# Side-chain recognition between a minibinder and a double zinc ribbon protein

The target was a double zinc ribbon domain-containing protein from Chloroflexota.

Target sequence: MGRWLSALLDLLYPPRCVACGRAGEWLCKACIQTIPTLTSPLCVHCGEPQSHPGLCAACRRGNSQLAGLRSVSYHFSPLREAIHTLKYEGTRVLAQPLGEVLAHYWQETNLSADLIVPVPLHPARLRERGYNQSLLLAKELGARVHLPVWDGCLARVRNTPAQVGLSREERWENVQDAFRCRETALQGKRVLLIDDVMTTGATLEACAGTLARSGAQEVWALTLARAARSQKAS

Starting minibinder sequence: NGFNFTDETHDDIIRRAEAIMAKFRAGEADMESRPEIQATLQAMLEMLAHGDFSDEQNALLEEHAEESHRLLVQWIHRQREKEAQ

This is the structural model for those sequences.
Amino acid sequence: MGRWLSALLDLLYPPRCVACGRAGEWLCKACIQTIPTLTSPLCVHCGEPQSHPGLCAACRRGNSQLAGLRSVSYHFSPLREAIHTLKYEGTRVLAQPLGEVLAHYWQETNLSADLIVPVPLHPARLRERGYNQSLLLAKELGARVHLPVWDGCLARVRNTPAQVGLSREERWENVQDAFRCRETALQGKRVLLIDDVMTTGATLEACAGTLARSGAQEVWALTLARAARSQKAS
Amino acid sequence: NGFNFTDETHDDIIRRAEAIMAKFRAGEADMESRPEIQATLQAMLEMLAHGDFSDEQNALLEEHAEESHRLLVQWIHRQREKEAQ
Repeated sequence: MGRWLSALLDLLYPPRCVACGRAGEWLCKACIQTIPTLTSPLCVHCGEPQSHPGLCAACRRGNSQLAGLRSVSYHFSPLREAIHTLKYEGTRVLAQPLGEVLAHYWQETNLSADLIVPVPLHPARLRERGYNQSLLLAKELGARVHLPVWDGCLARVRNTPAQVGLSREERWENVQDAFRCRETALQGKRVLLIDDVMTTGATLEACAGTLARSGAQEVWALTLARAARSQKAS
Repeated sequence: NGFNFTDETHDDIIRRAEAIMAKFRAGEADMESRPEIQATLQAMLEMLAHGDFSDEQNALLEEHAEESHRLLVQWIHRQREKEAQ
């Protein structure tokens, strides 16, 4: 009886692709195939597309704790819808196709890592949402590329709300103390830091700095998306 | 070809986008049209990422990029249905 009712309900209410609406999958292969993957030339450090090889202007001035950063695409369709649904609508199963996107991208780089660390969610946000989307993505990636995921490695110890009246430099400095590393076995390790969207890079830099102070040899970051300039409103 | 840091103007990219979208809407797109719409989409996203355009110009780029994506996905689905027959 229960198996028959479940089969009937699936026929009536199948999953629908968050990007195109086609029944059968939460993110269909057709939409995945349209992701406009960022391609060369990229800034060799931050992965921002540019007209020339080498470092972008911002990275030439650089003081980064990251060895580098890559994003699969800009934060537009279909990634925008998929990430939003994963993050805010409780559709945790979206981590599976999105993790596959990350894994495919990672395997096409010539980069190496020893372990994966997700960007942590503050405990208050974790209680509200019920899960950390970056941990879900990290687990799906790790299973596919055969890297261990160290979930408890980083903790977000401060919820850094909008700081009205602070300069960009002051906001940057405030986020730098928001993380602690709870792991002592990082000495000499190459860490792959995972998040869903990079906007300014401040969170990723803070995490990378914390990992470096705890002995990590290098920290690369990988995100599904990065914000375009038009999306980086202060 | 990937992202295109071409000398094309905003008007040039919009015209190119409109031309390729019209082909898809008319059912005239073929296998050579797929990389063309993908390159056009990527060029529009590059302009959104790097360009110093007005809010109105950026809204137009976003609208055309979203529509180009929708048309491409729709076309891919039709091709897969044809192959399954």

All structures and binding effects described here were predicted by computation, and none was measured experimentally.

## Round 1

The first mutation put glutamine in place of His50, in the binder's second helix. The starting design had no reliable placement on the target, so the histidine had no assignable partners. The predicted grip loosened. The variant also lacked a settled position, and the starting design remained the current lead.

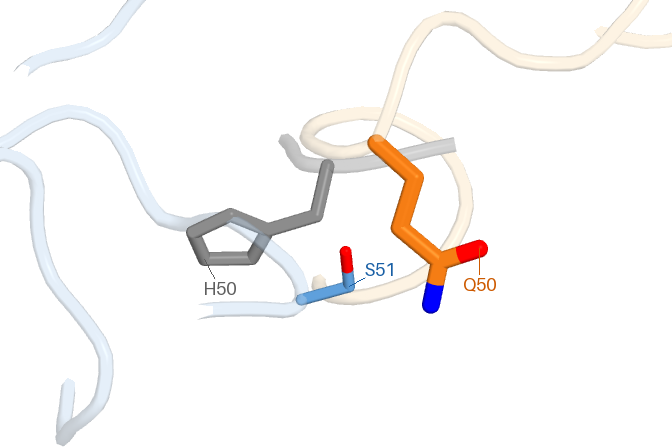
Glutamine (orange) in place of His50 (gray), superposed near target Ser51 (blue). Throughout, dashed lines are the polar contacts of just the one model drawn; the text counts only contacts that most of the models share.

## Round 2

Arginine was tried in place of Ala59, a third-helix residue with no established contacts. The change was computed to reduce affinity. No dependable complex emerged to show why.

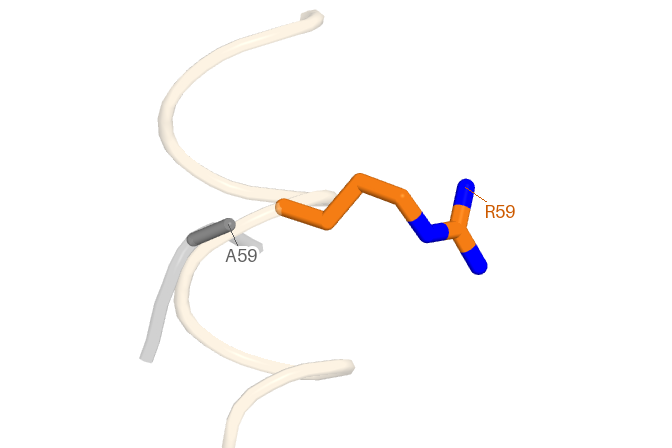
Arginine in place of Ala59, with no target residue near enough to draw.

## Round 3

Farther along that helix, glutamine stood in place of His77, whose partners were likewise undefined. Set against the current lead, the variant was a weaker predicted binder. Its docking remained uncertain.

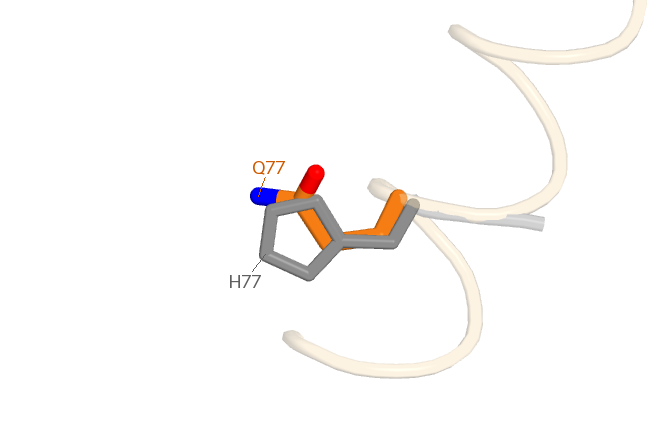
Glutamine in place of His77, with no target residue within drawing range.

## Round 4

Tryptophan was modelled in place of Ala49, a second-helix residue without assignable contacts. It appeared to impair predicted binding. Neither complex was defined well enough to blame the added bulk.

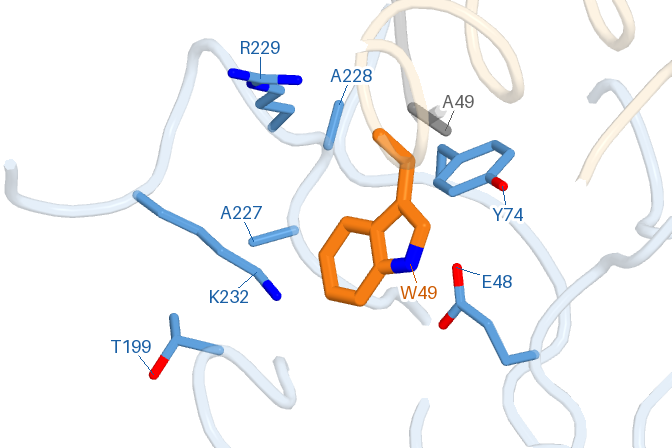
Tryptophan in place of Ala49, among target residues including Glu48, Tyr74, Ala228 and Arg229.

## Round 5

The binder next received aspartate in place of Ala49, still without known partners. Its computed hold slackened. An acid had thus fared poorly here, as had a large aromatic, with no trustworthy structure to explain either.

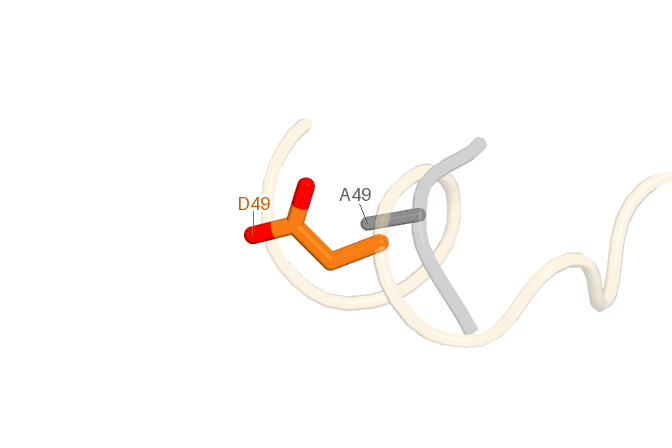
Aspartate in place of Ala49, with no target residue close enough to show.

## Round 6

Tyrosine went in place of His77, whose contacts remained unknown. This was predicted to be an affinity-reducing change. The binder again found no definite seat, leaving the cause open.

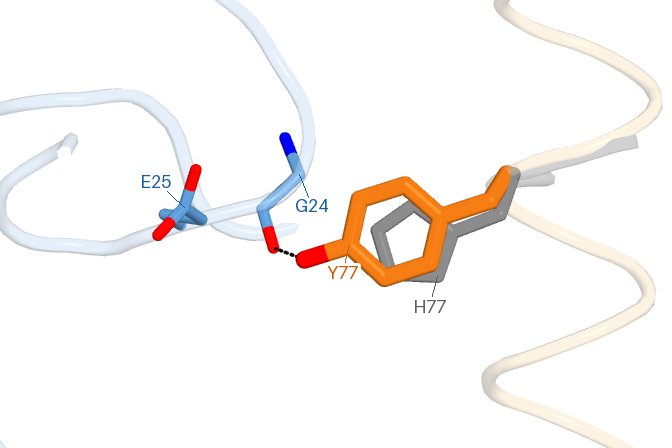
Tyrosine in place of His77, superposed near target Gly24 and Glu25.

## Round 7

Aspartate was put in place of the binder's Glu81, which lay late in the third helix and had no assignable contacts. The variant was a stronger predicted binder than the current lead.

The complex was now well defined, with Asp81 forming a salt bridge to target Arg22. Since both acids carry the same charge, the shorter, less flexible side chain may have presented its carboxylate more favorably. The mutation was carried forward.

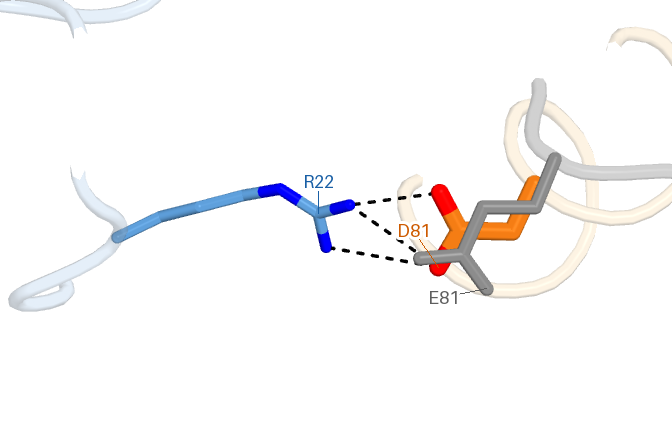
Aspartate in place of binder Glu81, with target Arg22.

## Round 8

Methionine was modelled in place of the binder's neighboring Arg80, which had hydrogen-bonded to target Gln33. It appeared to impair predicted binding severely.

The variant had no reliable position on the target. Methionine is long but lacks arginine's charge and hydrogen-bond donors, which suggested that polar contacts helped to moor this end of the helix.

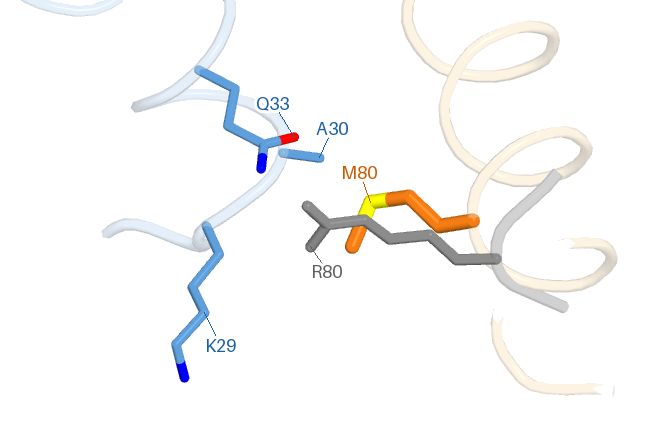
Methionine in place of binder Arg80, superposed near target Lys29, Ala30 and Gln33.

## Round 9

The second helix received leucine in place of Glu46, which had made no consistent contact with the target. The predicted grip tightened greatly.

Leu46 rested against target Pro49, whose nonpolar ring probably suited a hydrocarbon better than a carboxylate. The binder's amino terminus also shifted: Asn1 gained packing with target Gln50 and hydrogen bonds to target Ser51, while Phe3 left target Leu38 and Tyr74, and Phe5 left target Gln50. Leu46 joined Asp81 in the current lead.

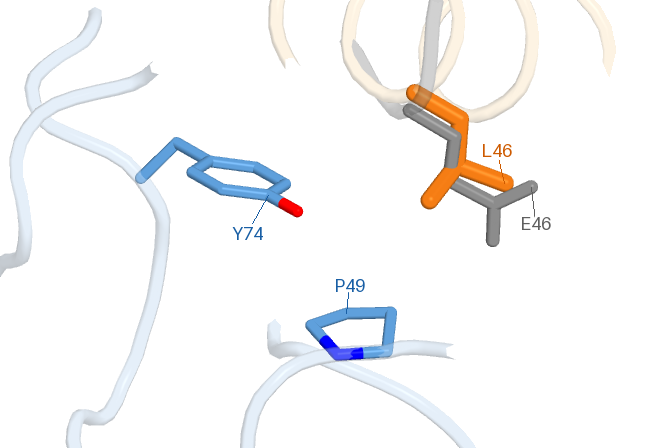
Leucine in place of Glu46, with target Pro49 and Tyr74.

## Round 10

Glutamate was tried in place of Val73, a third-helix residue nestled against target Cys20, Cys31 and Thr34. The change lowered computed affinity.

Glu73 kept the cysteine contacts but lost the threonine, whose backbone also lost a hydrogen bond from binder Gln38. New packing by binder His69 on target Thr34, and by binder Arg80 on target Ala30, did not compensate. The likely cost was stripping water from a charge in a largely nonpolar patch.

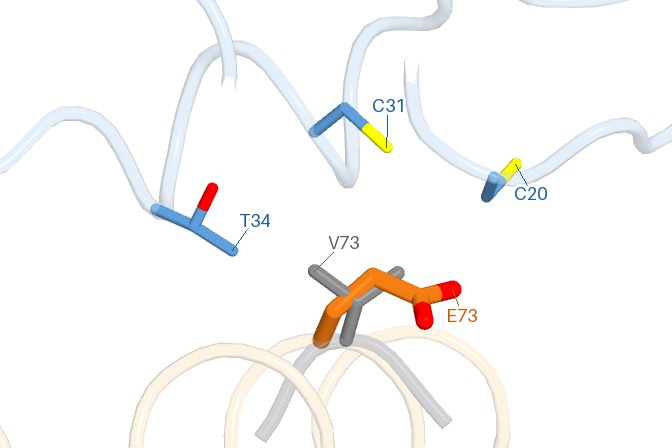
Glutamate in place of Val73, with target Cys20, Cys31 and Thr34.

## Round 11

Lysine stood in place of His50. In the current lead, the histidine lay against target Glu48 and hydrogen-bonded to the target's Glu48, Tyr74 and Pro49 backbone, while its own backbone bonded to target Arg229. The variant was predicted to be the weaker binder.

Lys50 retained only the bond to Arg229. Binder Ala49 gained a backbone bond to that residue, but Asn1 lost hold of target Gln50 and Ser51. A flexible amine apparently could not reproduce the ring's hydrogen-bond geometry, even with an acid nearby.

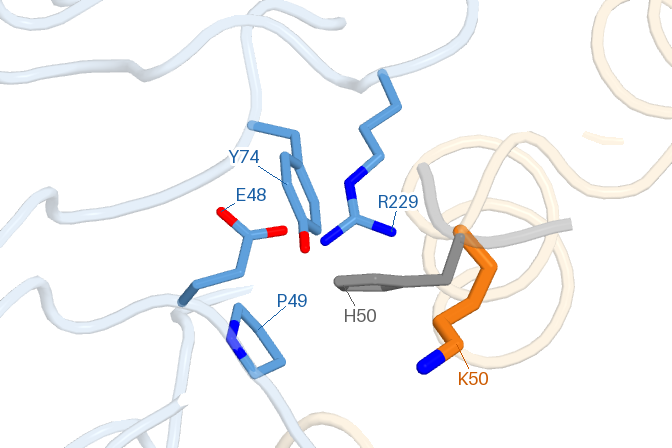
Lysine in place of His50, with target Glu48, Pro49, Tyr74 and Arg229.

## Round 12

Valine was modelled in place of His69, a third-helix residue that had hydrogen-bonded to target Thr34 and leaned on target Phe76 and Ser77. Predicted binding suffered greatly.

No dependable complex remained. Valine's short, nonpolar side chain could not supply the hydrogen bond and probably lacked the reach for the packing.

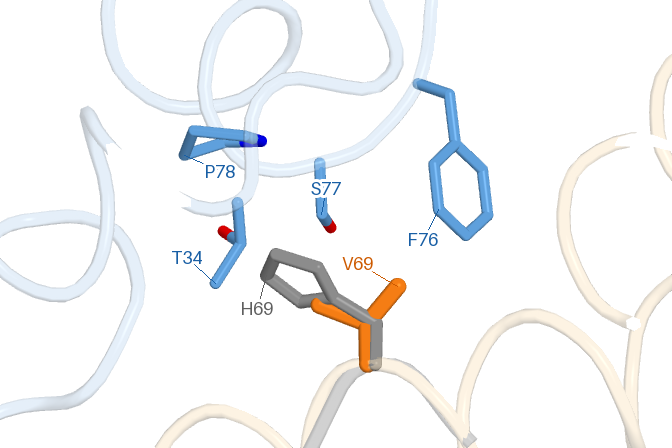
Valine in place of His69, superposed near target Thr34, Phe76, Ser77 and Pro78.

## Round 13

The binder was given isoleucine in place of Leu46, which had rested on target Pro49. Its modelled grip stayed about the same.

Ile46 met the same proline, suggesting that nonpolar character mattered more than branching. Leucine was retained.

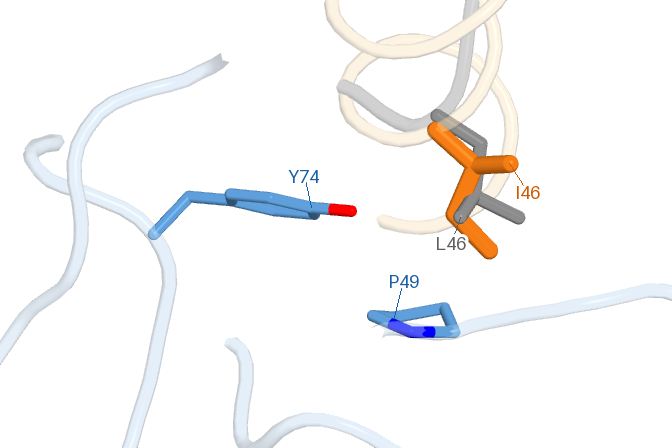
Isoleucine in place of Leu46, with target Pro49 and Tyr74.

## Round 14

Glutamine went in place of Glu66 in the third helix. The glutamate had touched target Phe76 and formed a salt bridge with target Arg80, but sat near the like charge of target Glu81. The change was roughly neutral for predicted affinity.

Gln66 kept the packing and hydrogen-bonded to target Ser77 and Arg80, while binder Glu62 took up a salt bridge to that arginine. These contacts and the relief of repulsion plausibly offset the lost ion pair. The current lead was unchanged.

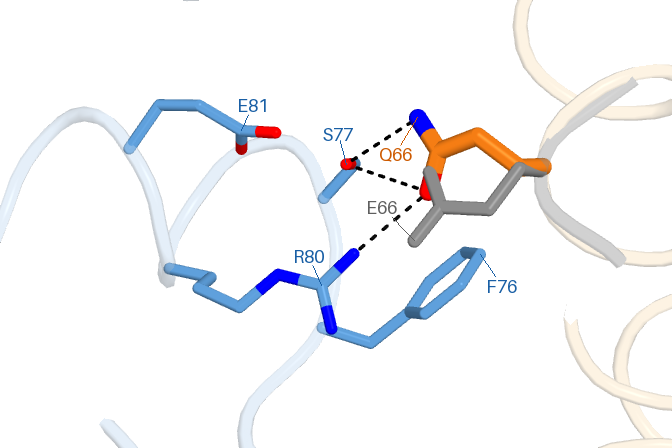
Glutamine in place of Glu66, with target Phe76, Ser77, Arg80 and Glu81.

## Round 15

Tyrosine was then tried in place of Glu66, the neighbor of target Phe76, Arg80 and Glu81. Against the current lead, the variant was computed to be an essentially equivalent binder.

Tyr66 only grazed target Ser77, Arg80 and Glu81. The glutamate, which was kept, therefore seemed to contribute little on balance, perhaps because attraction and repulsion nearly cancelled.

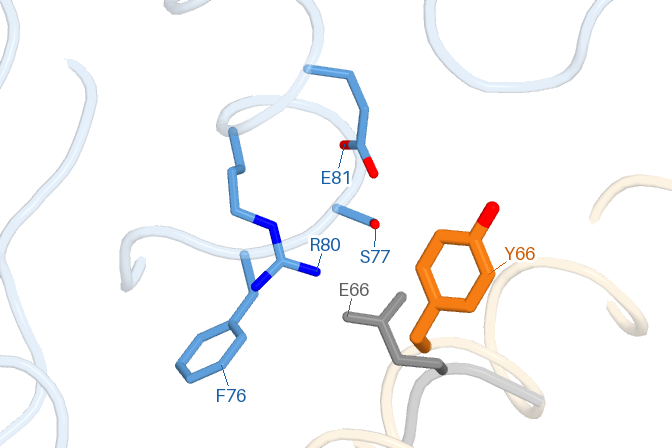
Tyrosine in place of Glu66, with target Phe76, Ser77, Arg80 and Glu81.

## Round 16

Tryptophan was modelled in place of Asn1, in the binder's opening loop. The asparagine had lain against target Gln50 and hydrogen-bonded to target Pro49 and Ser51, largely through backbone atoms. Predicted binding appeared little affected.

Trp1 lay instead against target His52 and Arg60. A pliable chain end may simply have exchanged one set of contacts for another. The mutation was not adopted.

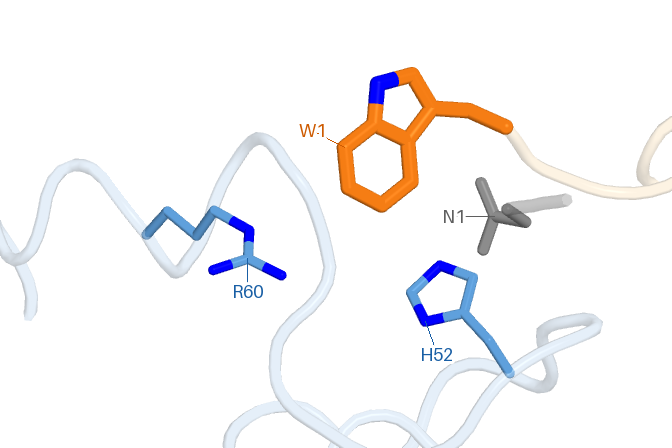
Tryptophan in place of Asn1, superposed near target His52 and Arg60.

## Round 17

The binder received asparagine in place of His69, which had linked target Thr34 with Phe76 and Ser77. Its predicted hold loosened.

Asn69 preserved the hydrogen bond to Thr34 but not the packing. Binder Gln38 and Leu41 lost their respective contacts with target Thr34 and Phe76, although Ala49 gained a backbone bond to target Arg229. The penalty was milder than with valine, suggesting that histidine's polarity and its ring both counted.

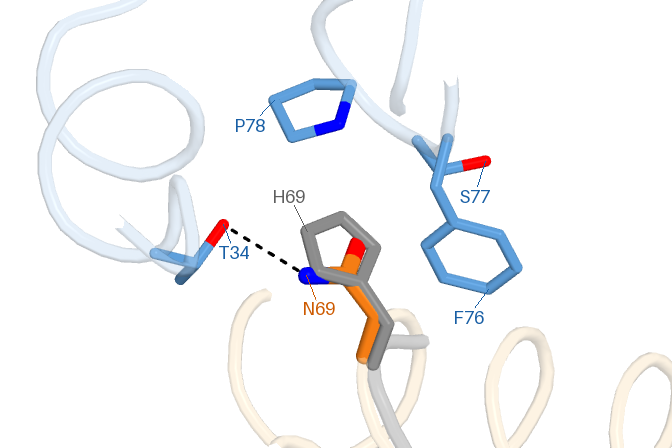
Asparagine in place of His69, with target Thr34, Phe76, Ser77 and Pro78.

## Round 18

Leucine was put in place of Ile76, a third-helix residue in contact with target Ala30. The change was computed to be about affinity-neutral.

Leu76 covered the same alanine, and binder Arg80 gained packing against target Lys29. Either isomer seemed adequate for so small a surface, and isoleucine stayed.

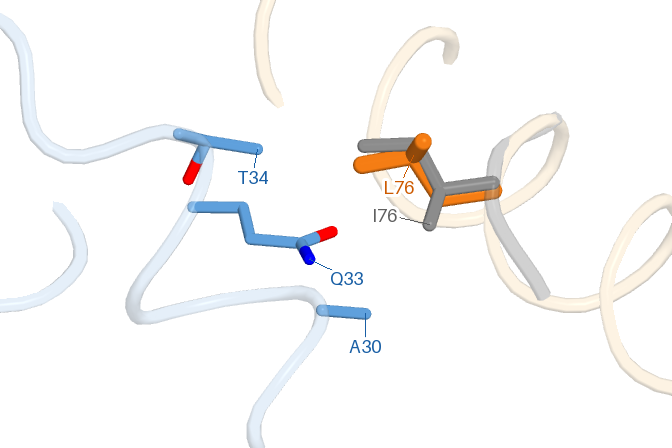
Leucine in place of Ile76, with target Ala30, Gln33 and Thr34.

## The resulting design

The best design carried leucine in place of Glu46 and aspartate in place of Glu81. It formed a well-defined modelled complex and was predicted to bind far better than the starting design.

Final sequence: NGFNFTDETHDDIIRRAEAIMAKFRAGEADMESRPEIQATLQAMLLMLAHGDFSDEQNALLEEHAEESHRLLVQWIHRQRDKEAQ

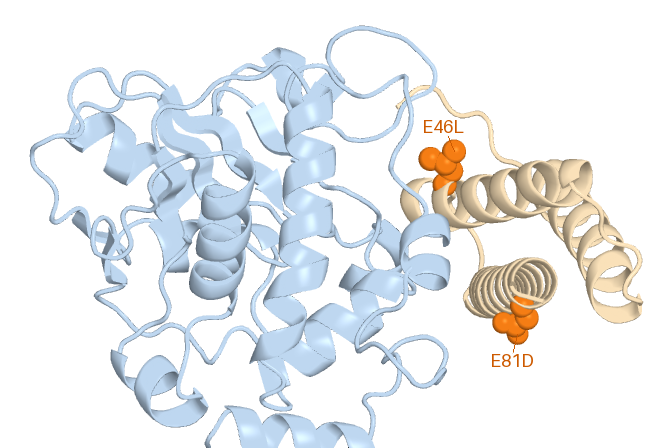
The whole final complex, with the target pale blue, the binder pale orange, and binder Leu46 and Asp81 as orange spheres.

## What the target asked of a binder

On the binder's second helix, the predictions favored an aliphatic side chain at position 46 against target Pro49, and histidine at 50 to hydrogen-bond with target Glu48 and Tyr74. Binder Leu41 and Leu45 added packing on target Phe76, though neither was varied.

On the third helix, they favored histidine at 69 for combined hydrogen bonding and packing, and a compact nonpolar residue at 73 against target Cys20 and Cys31. The helix end fared best with arginine at 80 for target Gln33 and aspartate at 81 for target Arg22. Binder positions 1, 66 and 76 tolerated the alternatives tried.

The predictions argued against glutamate at 46, 73 or 81, methionine at 80, and the tested replacements for His50 and His69. Binder Ala49 and His77 both lay in the final interface and also seemed best preserved, although they were varied only before the complex was well defined.